The starting design is an 86-residue minibinder that lays strands and loops across a response regulator, meeting helices, a strand edge and a loop of the target.

Target sequence: MCKTLMIDDNPIEHLIMQKLFDHYEVFEDTAHTLDGSTIISFLEENHQDLSVLPDVIFLDLHMPYSGWQFLTDLEHLMPSLHKQPDVFIVSSSIDYRDKQRANEFSAVKGFISKPLPKQKLDEIVGIYLPNKIMAN

Starting design: MYFVVIPVPIKRRISKFKFLEGESKKELLKKAVKEIKKIIKELEEKGYKVEPESKAFLGPLTPNGTIEYVLTFNKETGKSKVEKQN

Folding the sequences together gives this model.
């Protein structure tokens, strides 16, 4: 079972993503937040609890508490976490320097332009839910 | 068409989101208040401590839509307020 978490300060992005997940019957129990700093506190408080720590985080960059600040704070926590999340940045950014900067964080496993395309979702599902076949 | 997003606490600092959709802003906000009250009741029956204020967000159901209203329900007063966003 894969625990997924979405961080984005815009509520409509959460609706769009959840409709996508529900449509393909993957990641349906995704947890959501509008504020990544809340998640840093959550990870600190639960750093040893494998049953609640996320496996995958979908992360927006452009927020008041920025995705870059989240990645920096997460990097600080990584050694203490009993399970390290993989981060997929999902962003409207078209700046290639953002993609280069993202590669400096070991937790980041992908940089995806909004909206999340079916092909990219299928690739992620193949990694974390290898026995799952996505509906069409 | 409009949507409402209602955060539903599942553990301290982490939530699921519940979504409502509809054509009337007023009716959708009324539905949201009902849903928030139901969520609070269910959480308290399971032993969770629920904060006095619960929020929900209403906006147009379009890819480029922004949130137009924030609904706040206070379980201690039983009252709700709706604040327009700029």
């Amino acid at each position: 079972m894969c625990k997924t978490l979405m961080i984005d300060d815009n509520p409509i992005e959460h609706l769009i993503m959840q409709k996508l997940f529900d449509h393909y019957e993957v990641f349906e129990d995704t947890a959501h937040t509008l504020d990544g700093s809340t998640i840093i506190s959550f990870l600190e408080e639960n750093h040893q609890d494998l049953s609640v720590l996320p496996d995958v985080i979908f992360l927006d960059l452009h927020m008041p508490y920025s995705g870059w600040q989240f990645l920096t704070d997460l990097e600080h926590l990584m050694p203490s976490l009993h399970k390290q999340p993989d981060v997929f940045i999902v962003s409207s950014s078209i700046d290639y320097r953002d993609k280069q900067r993202a590669n400096e964080f070991s937790a980041v496993k992908g940089f995806i332009s909004k909206p999340l395309p079916k092909q990219k979702l299928d690739e992620i599902v193949g990694i974390y839910l290898p026995n799952k076949i996505m509906a069409n | 068409m409009y949507f409402v997003v209602i955060p539903v606490p599942i553990k301290r600092r982490i939530s699921k989101f519940k979504f409502l959709e509809g054509e009337s802003k007023k009716e959708l906000l009324k539905k949201a208040v009902k849903e928030i009250k139901k969520i609070i009741k269910e959480l308290e029956e399971k032993g969770y401590k629920v904060e006095p204020e619960s929020k929900a967000f209403l906006g147009p159901l379009t890819p480029n839509g922004t949130i137009e209203y924030v609904l706040t329900f206070n379980k201690e007063t039983g009252k709700s307020k709706v604040e327009k966003q700029n």

Every structure described here, like every gain, loss or tie, is a computational estimate rather than a measurement. Target residues are labelled as such; all others belong to the binder.

On one side, Phe3, Val5, Phe19, Phe57 and Ile67 cover the target helix bearing Pro11, Ile12, His14, Leu15 and Gln18. In the middle, Phe17 spans target His14, His32, Thr33 and Leu34, while Ser15 makes a backbone-to-backbone hydrogen bond with target His32. On the other side, the loop from Lys11 to Ile14 reaches the target helix bearing Phe42 and Glu45. Lys16 and Glu21 form salt bridges with target Asp29 and Lys19, respectively. This is the first working design, the best so far, on which each variant is built and against which it is judged.

The predicted outcome of Phe3Ile with Arg13Thr is a large loss in target engagement. Phe3, on the first strand, lies against target Pro11, Ile12 and Leu15, while Arg13 lies along target Ser41 and Phe42 and pairs with target Glu45. The variant cannot be placed reliably, so its contacts are unknown. Both replacements are shorter and branched near the backbone, and may fall short of those surfaces.

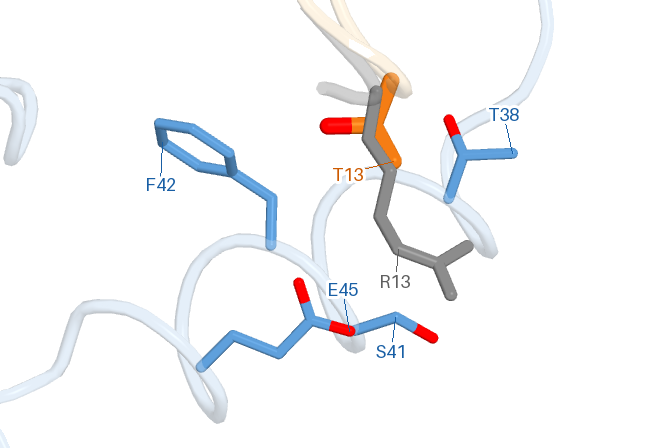
Arg13Thr, with the old side chain gray, the new one orange, and target Thr38, Ser41, Phe42 and Glu45 blue. The close-ups each come from a single predicted structure, whose polar contacts are dashed; the description keeps to bonds found in a majority of the models.

Against the target, the Phe3Asn and Arg13Lys variant is predicted to perform far worse than the working design. Again, no trustworthy arrangement emerges. Lysine keeps the positive charge suited to target Glu45, but asparagine brings a polar amide to a hydrophobic patch. Keeping the charge is evidently insufficient in this pair, though either swap could be responsible.

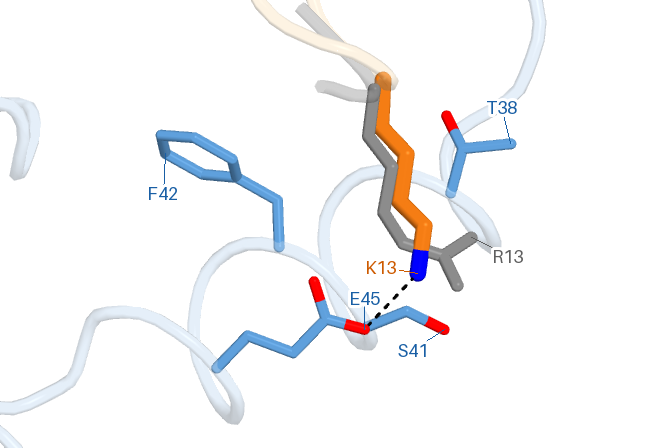
Arg13Lys beside target Thr38, Ser41, Phe42 and Glu45.

The Arg13Glu and Glu21Leu variant is expected to bind the target worse. Glu13 puts a negative charge near target Glu45, and Leu21, on the second strand, exchanges the salt bridge to target Lys19 for a glancing touch on target Leu15. Ile10 and Pro63 gain contacts, while Phe3, Val5 and Phe57 lose some. Repulsion and lost charge pairing plausibly both contribute.

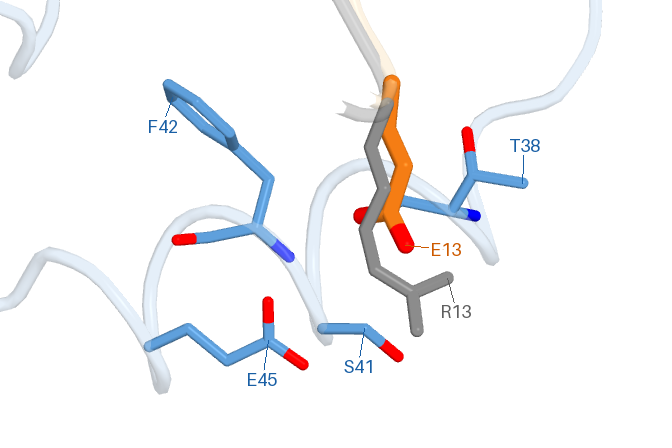
Arg13Glu beside target Thr38, Ser41, Phe42 and Glu45.

For Lys11Asn with Arg13Gly, the computed call is worse. Asn11 keeps target Phe42 but no longer reaches target Val52. Gly13 hydrogen-bonds through its backbone to target Thr33 and Thr38, and Ile14 picks up target Ile39. These additions apparently do not repay the packing and salt bridge lost by shortening both loop side chains.

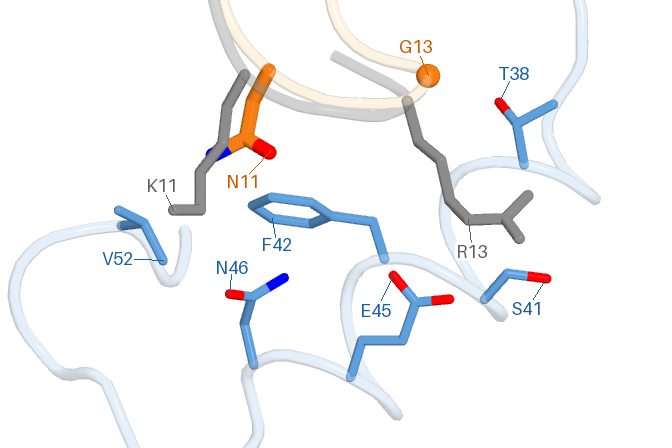
Arg13Gly and Lys11Asn near target Thr38, Ser41, Phe42, Glu45 and Val52.

With Arg13Tyr and Ile14Phe included, the binder is predicted to fall far behind the working design. Tyr13 retains arginine's packing and hydrogen-bonds to target Thr38 and Glu45, but has no charge for a salt bridge. Ile14 sits against target Leu5, Ala31 and Phe42; Phe14 trades target Leu5 for Ile39. Phe3, Lys11 and Phe17 also shed contacts, suggesting that the bulky pair shifts how the binder sits.

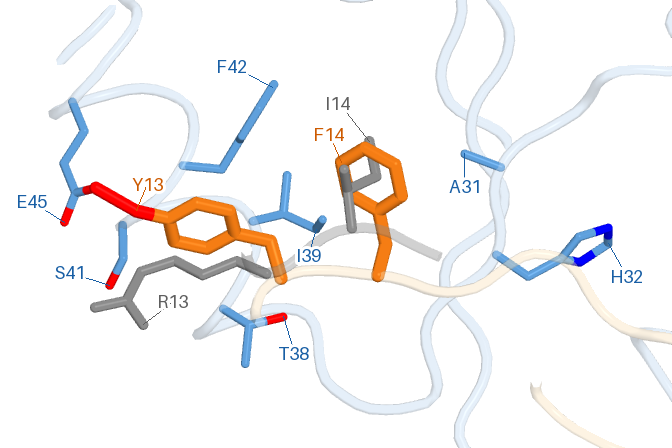
Arg13Tyr and Ile14Phe near target Ala31, Thr38, Ile39, Phe42 and Glu45.

Predicted affinity after Arg13Asn and Glu21Trp is sharply reduced. The swaps remove the charges that pair with target Glu45 and Lys19, on opposite sides of the site. That may leave the binder poorly anchored, but its placement is too uncertain to say what either new side chain does.

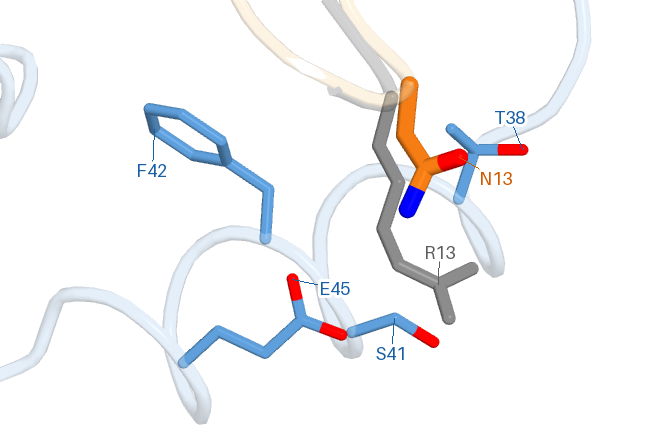
Arg13Asn beside target Thr38, Ser41, Phe42 and Glu45.

The modelled outcome of Phe17Met alone is a large loss. From the second strand, methionine still meets target His14, His32 and Leu34, but misses target Thr33. Farther away, Phe3 leaves target Pro11 and Arg13 stops lying against target Glu45. A flexible chain probably fills this central space less well than a flat ring.

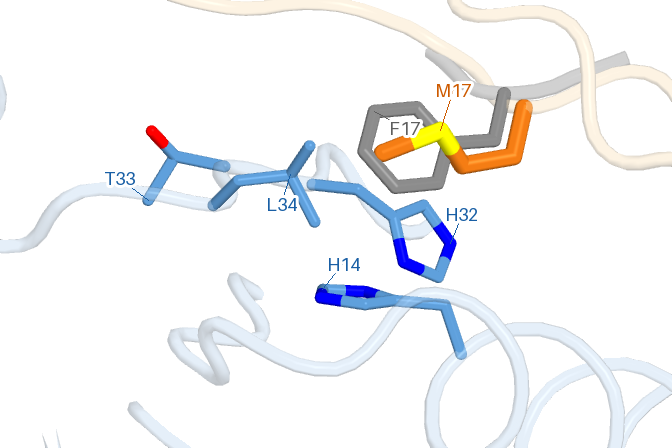
Phe17Met among target His14, His32, Thr33 and Leu34.

The variant combining Ile14Pro with Phe17Met is predicted to perform far better than the working design. Pro14 keeps target Leu5, Ala31 and Phe42 and adds target Ile39, and Met17 now reaches all of phenylalanine's partners. Phe3, Lys11 and Arg13 give up some contact. Since Phe17Met alone hurts, the gain points to proline, whose ring may both fit the hydrophobic patch and stiffen the loop beside the backbone bond to target His32. Both swaps enter the working design.

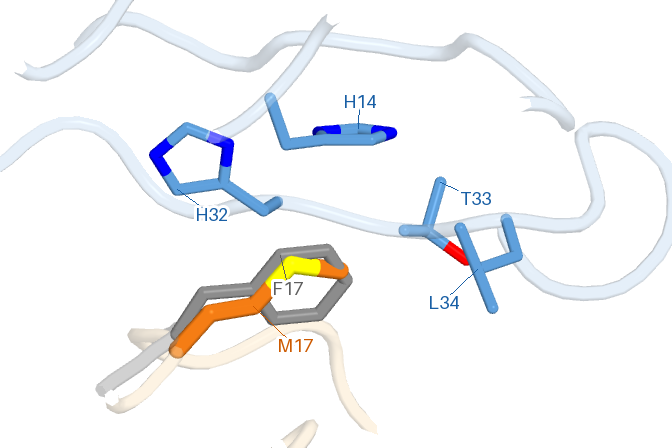
Phe17Met in the paired variant, among target His14, His32, Thr33 and Leu34.

The Met17Tyr variant is expected to bind far worse. Tyrosine stays against target His14 and His32 but loses target Thr33 and Leu34, and Lys16 loses packing against target Asp29. Its hydroxyl may be hard to accommodate here, turning the ring away from the target's loop.

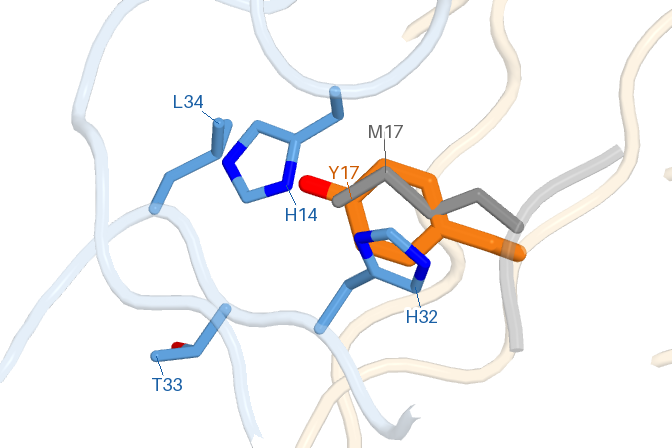
Met17Tyr among target His14, His32, Thr33 and Leu34.

For Asn74Asp, the computed call is no real difference. Neither residue makes lasting contact with the target from this spot on the fourth strand, which probably explains why the added charge matters little. The working design keeps Asn74.

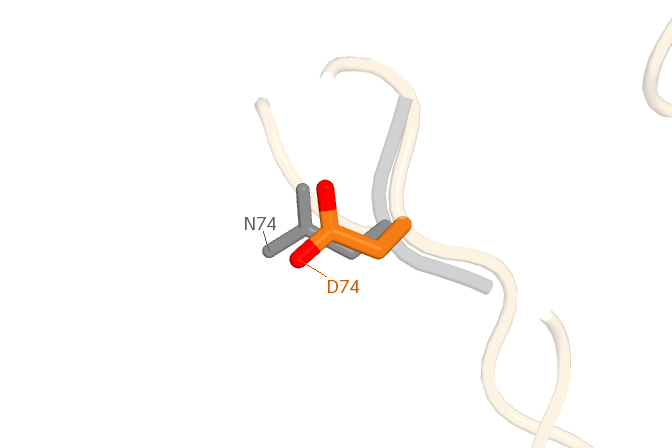
Asn74Asp, with no target residue near enough to draw.

With Phe57Ala included, the binder is predicted to underperform the working design by a wide margin. On the third strand, Phe57 bridges target Pro11 and Leu34, whereas alanine reaches only the proline. Lys16 also moves from target Asp29 to the backbone of target Glu28. Removing the ring likely leaves hydrophobic surface uncovered.

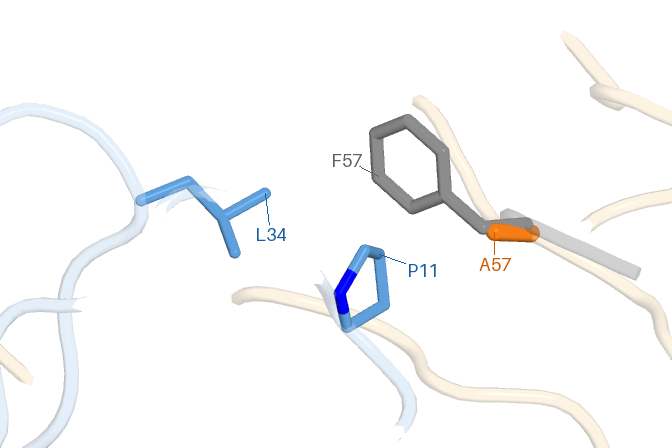
Phe57Ala beside target Pro11 and Leu34.

Predicted affinity after Ser15Ala and Met17Phe is improved. Ala15 keeps the backbone bond to target His32, which needs no hydroxyl. The restored Phe17 meets target His14, His32 and Leu34, so target Thr33 seems dispensable. Pro7 gains target Leu34, Arg12 gains target Ser41, Ile67 moves from target Pro11 to Ile12, and Lys16 slips off target Asp29. A benefit from the ring fits the earlier Phe17Met result, but the swaps are not separated here. Both are carried forward.

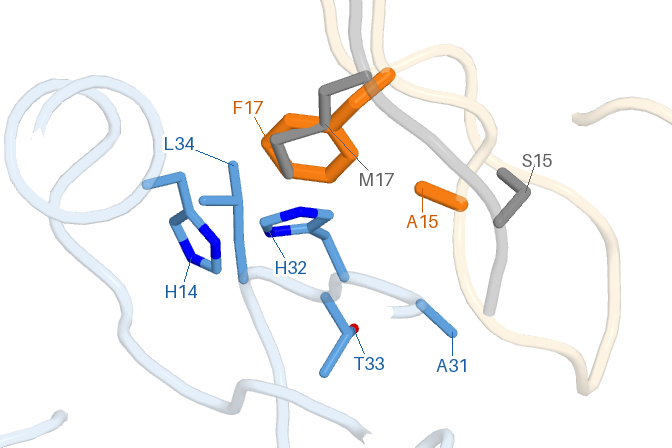
Met17Phe and Ser15Ala near target His14, Ala31, His32, Thr33 and Leu34.

The predicted outcome of Arg12Leu with Phe57Trp is a large loss. Leu12 touches target Thr38, giving up arginine's contact with target Ser41 and its salt bridge to target Glu45. Trp57 keeps phenylalanine's partners. Pro7 and Ile67 lose their recent contacts, although Lys16 pairs with target Asp29. The missing arginine is a plausible cause, but so is crowding by the larger ring.

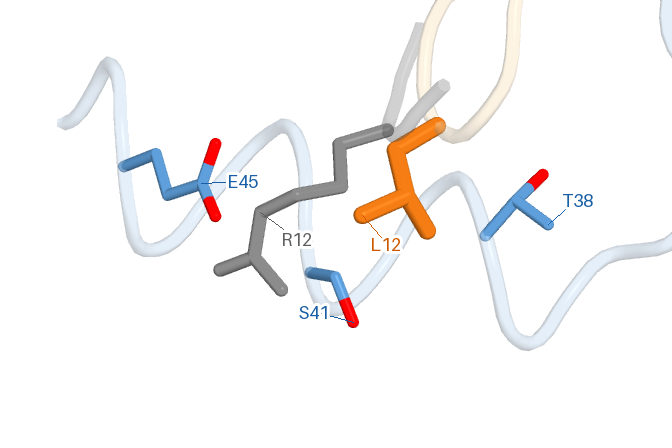
Arg12Leu beside target Thr38, Ser41 and Glu45.

Against the target, the Gly65Pro variant is computed to perform better than the working design. In this loop, glycine only grazes target Ile12, while proline rests against it. The ring supplies nonpolar surface for a hydrophobic neighbour and may also steady the loop. Pro65 joins the working design.

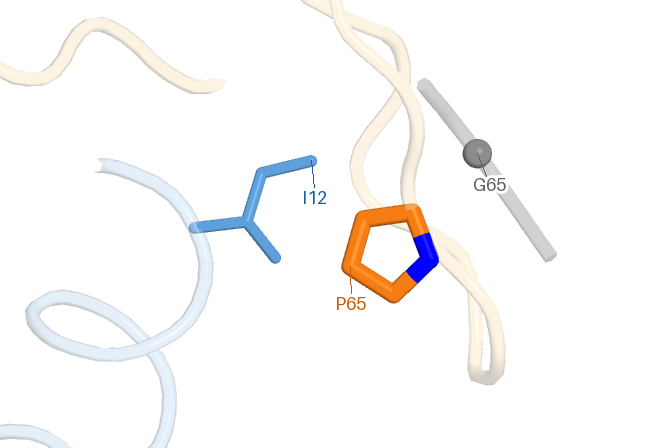
Gly65Pro beside target Ile12.

The Val5Leu variant is expected to bind worse. On the first strand, leucine keeps valine's contact with target Pro11 and adds target Leu15. The contacts do not explain the decline; one possibility is that valine's compact, branched shape better suits the strand.

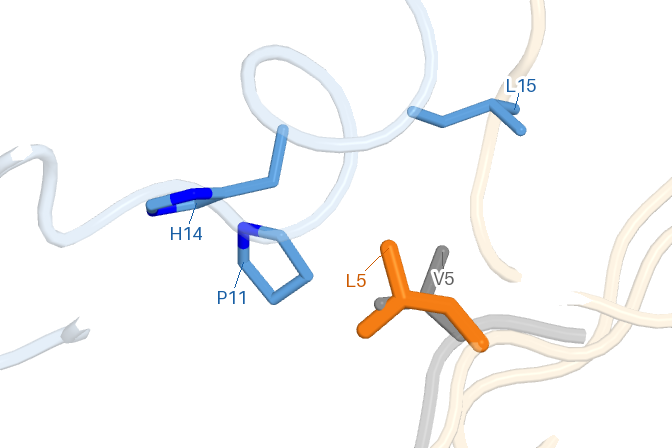
Val5Leu near target Pro11, His14 and Leu15.

For Ala15Val with Phe17Trp, the computed call is worse. Val15 preserves the backbone bond and adds side-chain contact with target His32. Trp17 holds target His14 and His32 but, like tyrosine, loses target Leu34. An oversized ring may fit poorly, though valine's share is unknown.

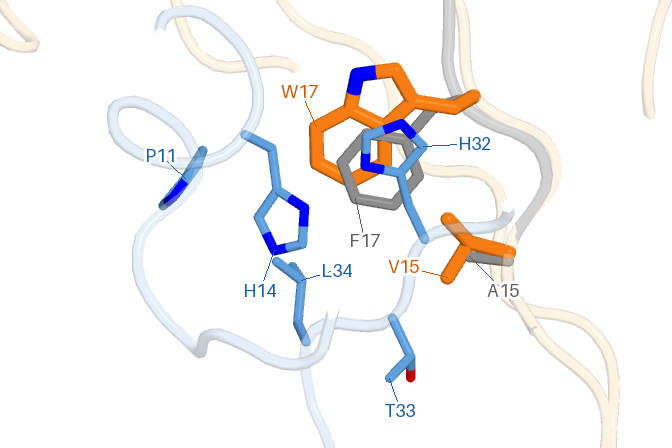
Phe17Trp and Ala15Val near target Pro11, His14, His32, Thr33 and Leu34.

The best design overall carries Ile14Pro, Ser15Ala and Gly65Pro, with Phe17 restored. It is predicted to bind far better than the start, and its interface is modelled with confidence.

Final design: MYFVVIPVPIKRRPAKFKFLEGESKKELLKKAVKEIKKIIKELEEKGYKVEPESKAFLGPLTPNPTIEYVLTFNKETGKSKVEKQN

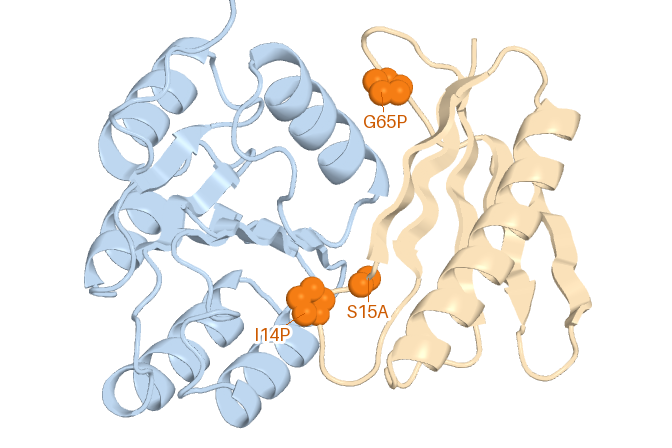
The final complex, with the target pale blue, the binder pale orange and the side chains that differ from the start as orange spheres.

For this target, the predictions favor closely fitted nonpolar side chains flanked by complementary charges. They prefer proline at binder position 14, against target Leu5, Ala31, Ile39 and Phe42, and at 65, against target Ile12. Phenylalanine suits 17, spanning target His14, His32 and Leu34, and 57, over target Pro11. Valine suits 5, and alanine suffices at 15, where the backbone does the bonding. Phe3 and Phe19 cover target Leu15, though neither is tested alone.

At the edges, the predictions favor keeping Arg12 opposite target Glu45, Glu21 opposite target Lys19, and Arg13, which ends up against target Phe42 without its original salt bridge; all this rests on paired swaps. They disfavor methionine or tyrosine at 17, alanine at 57, leucine at 5 and, less certainly, tryptophan at 17 or a negative charge beside target Glu45.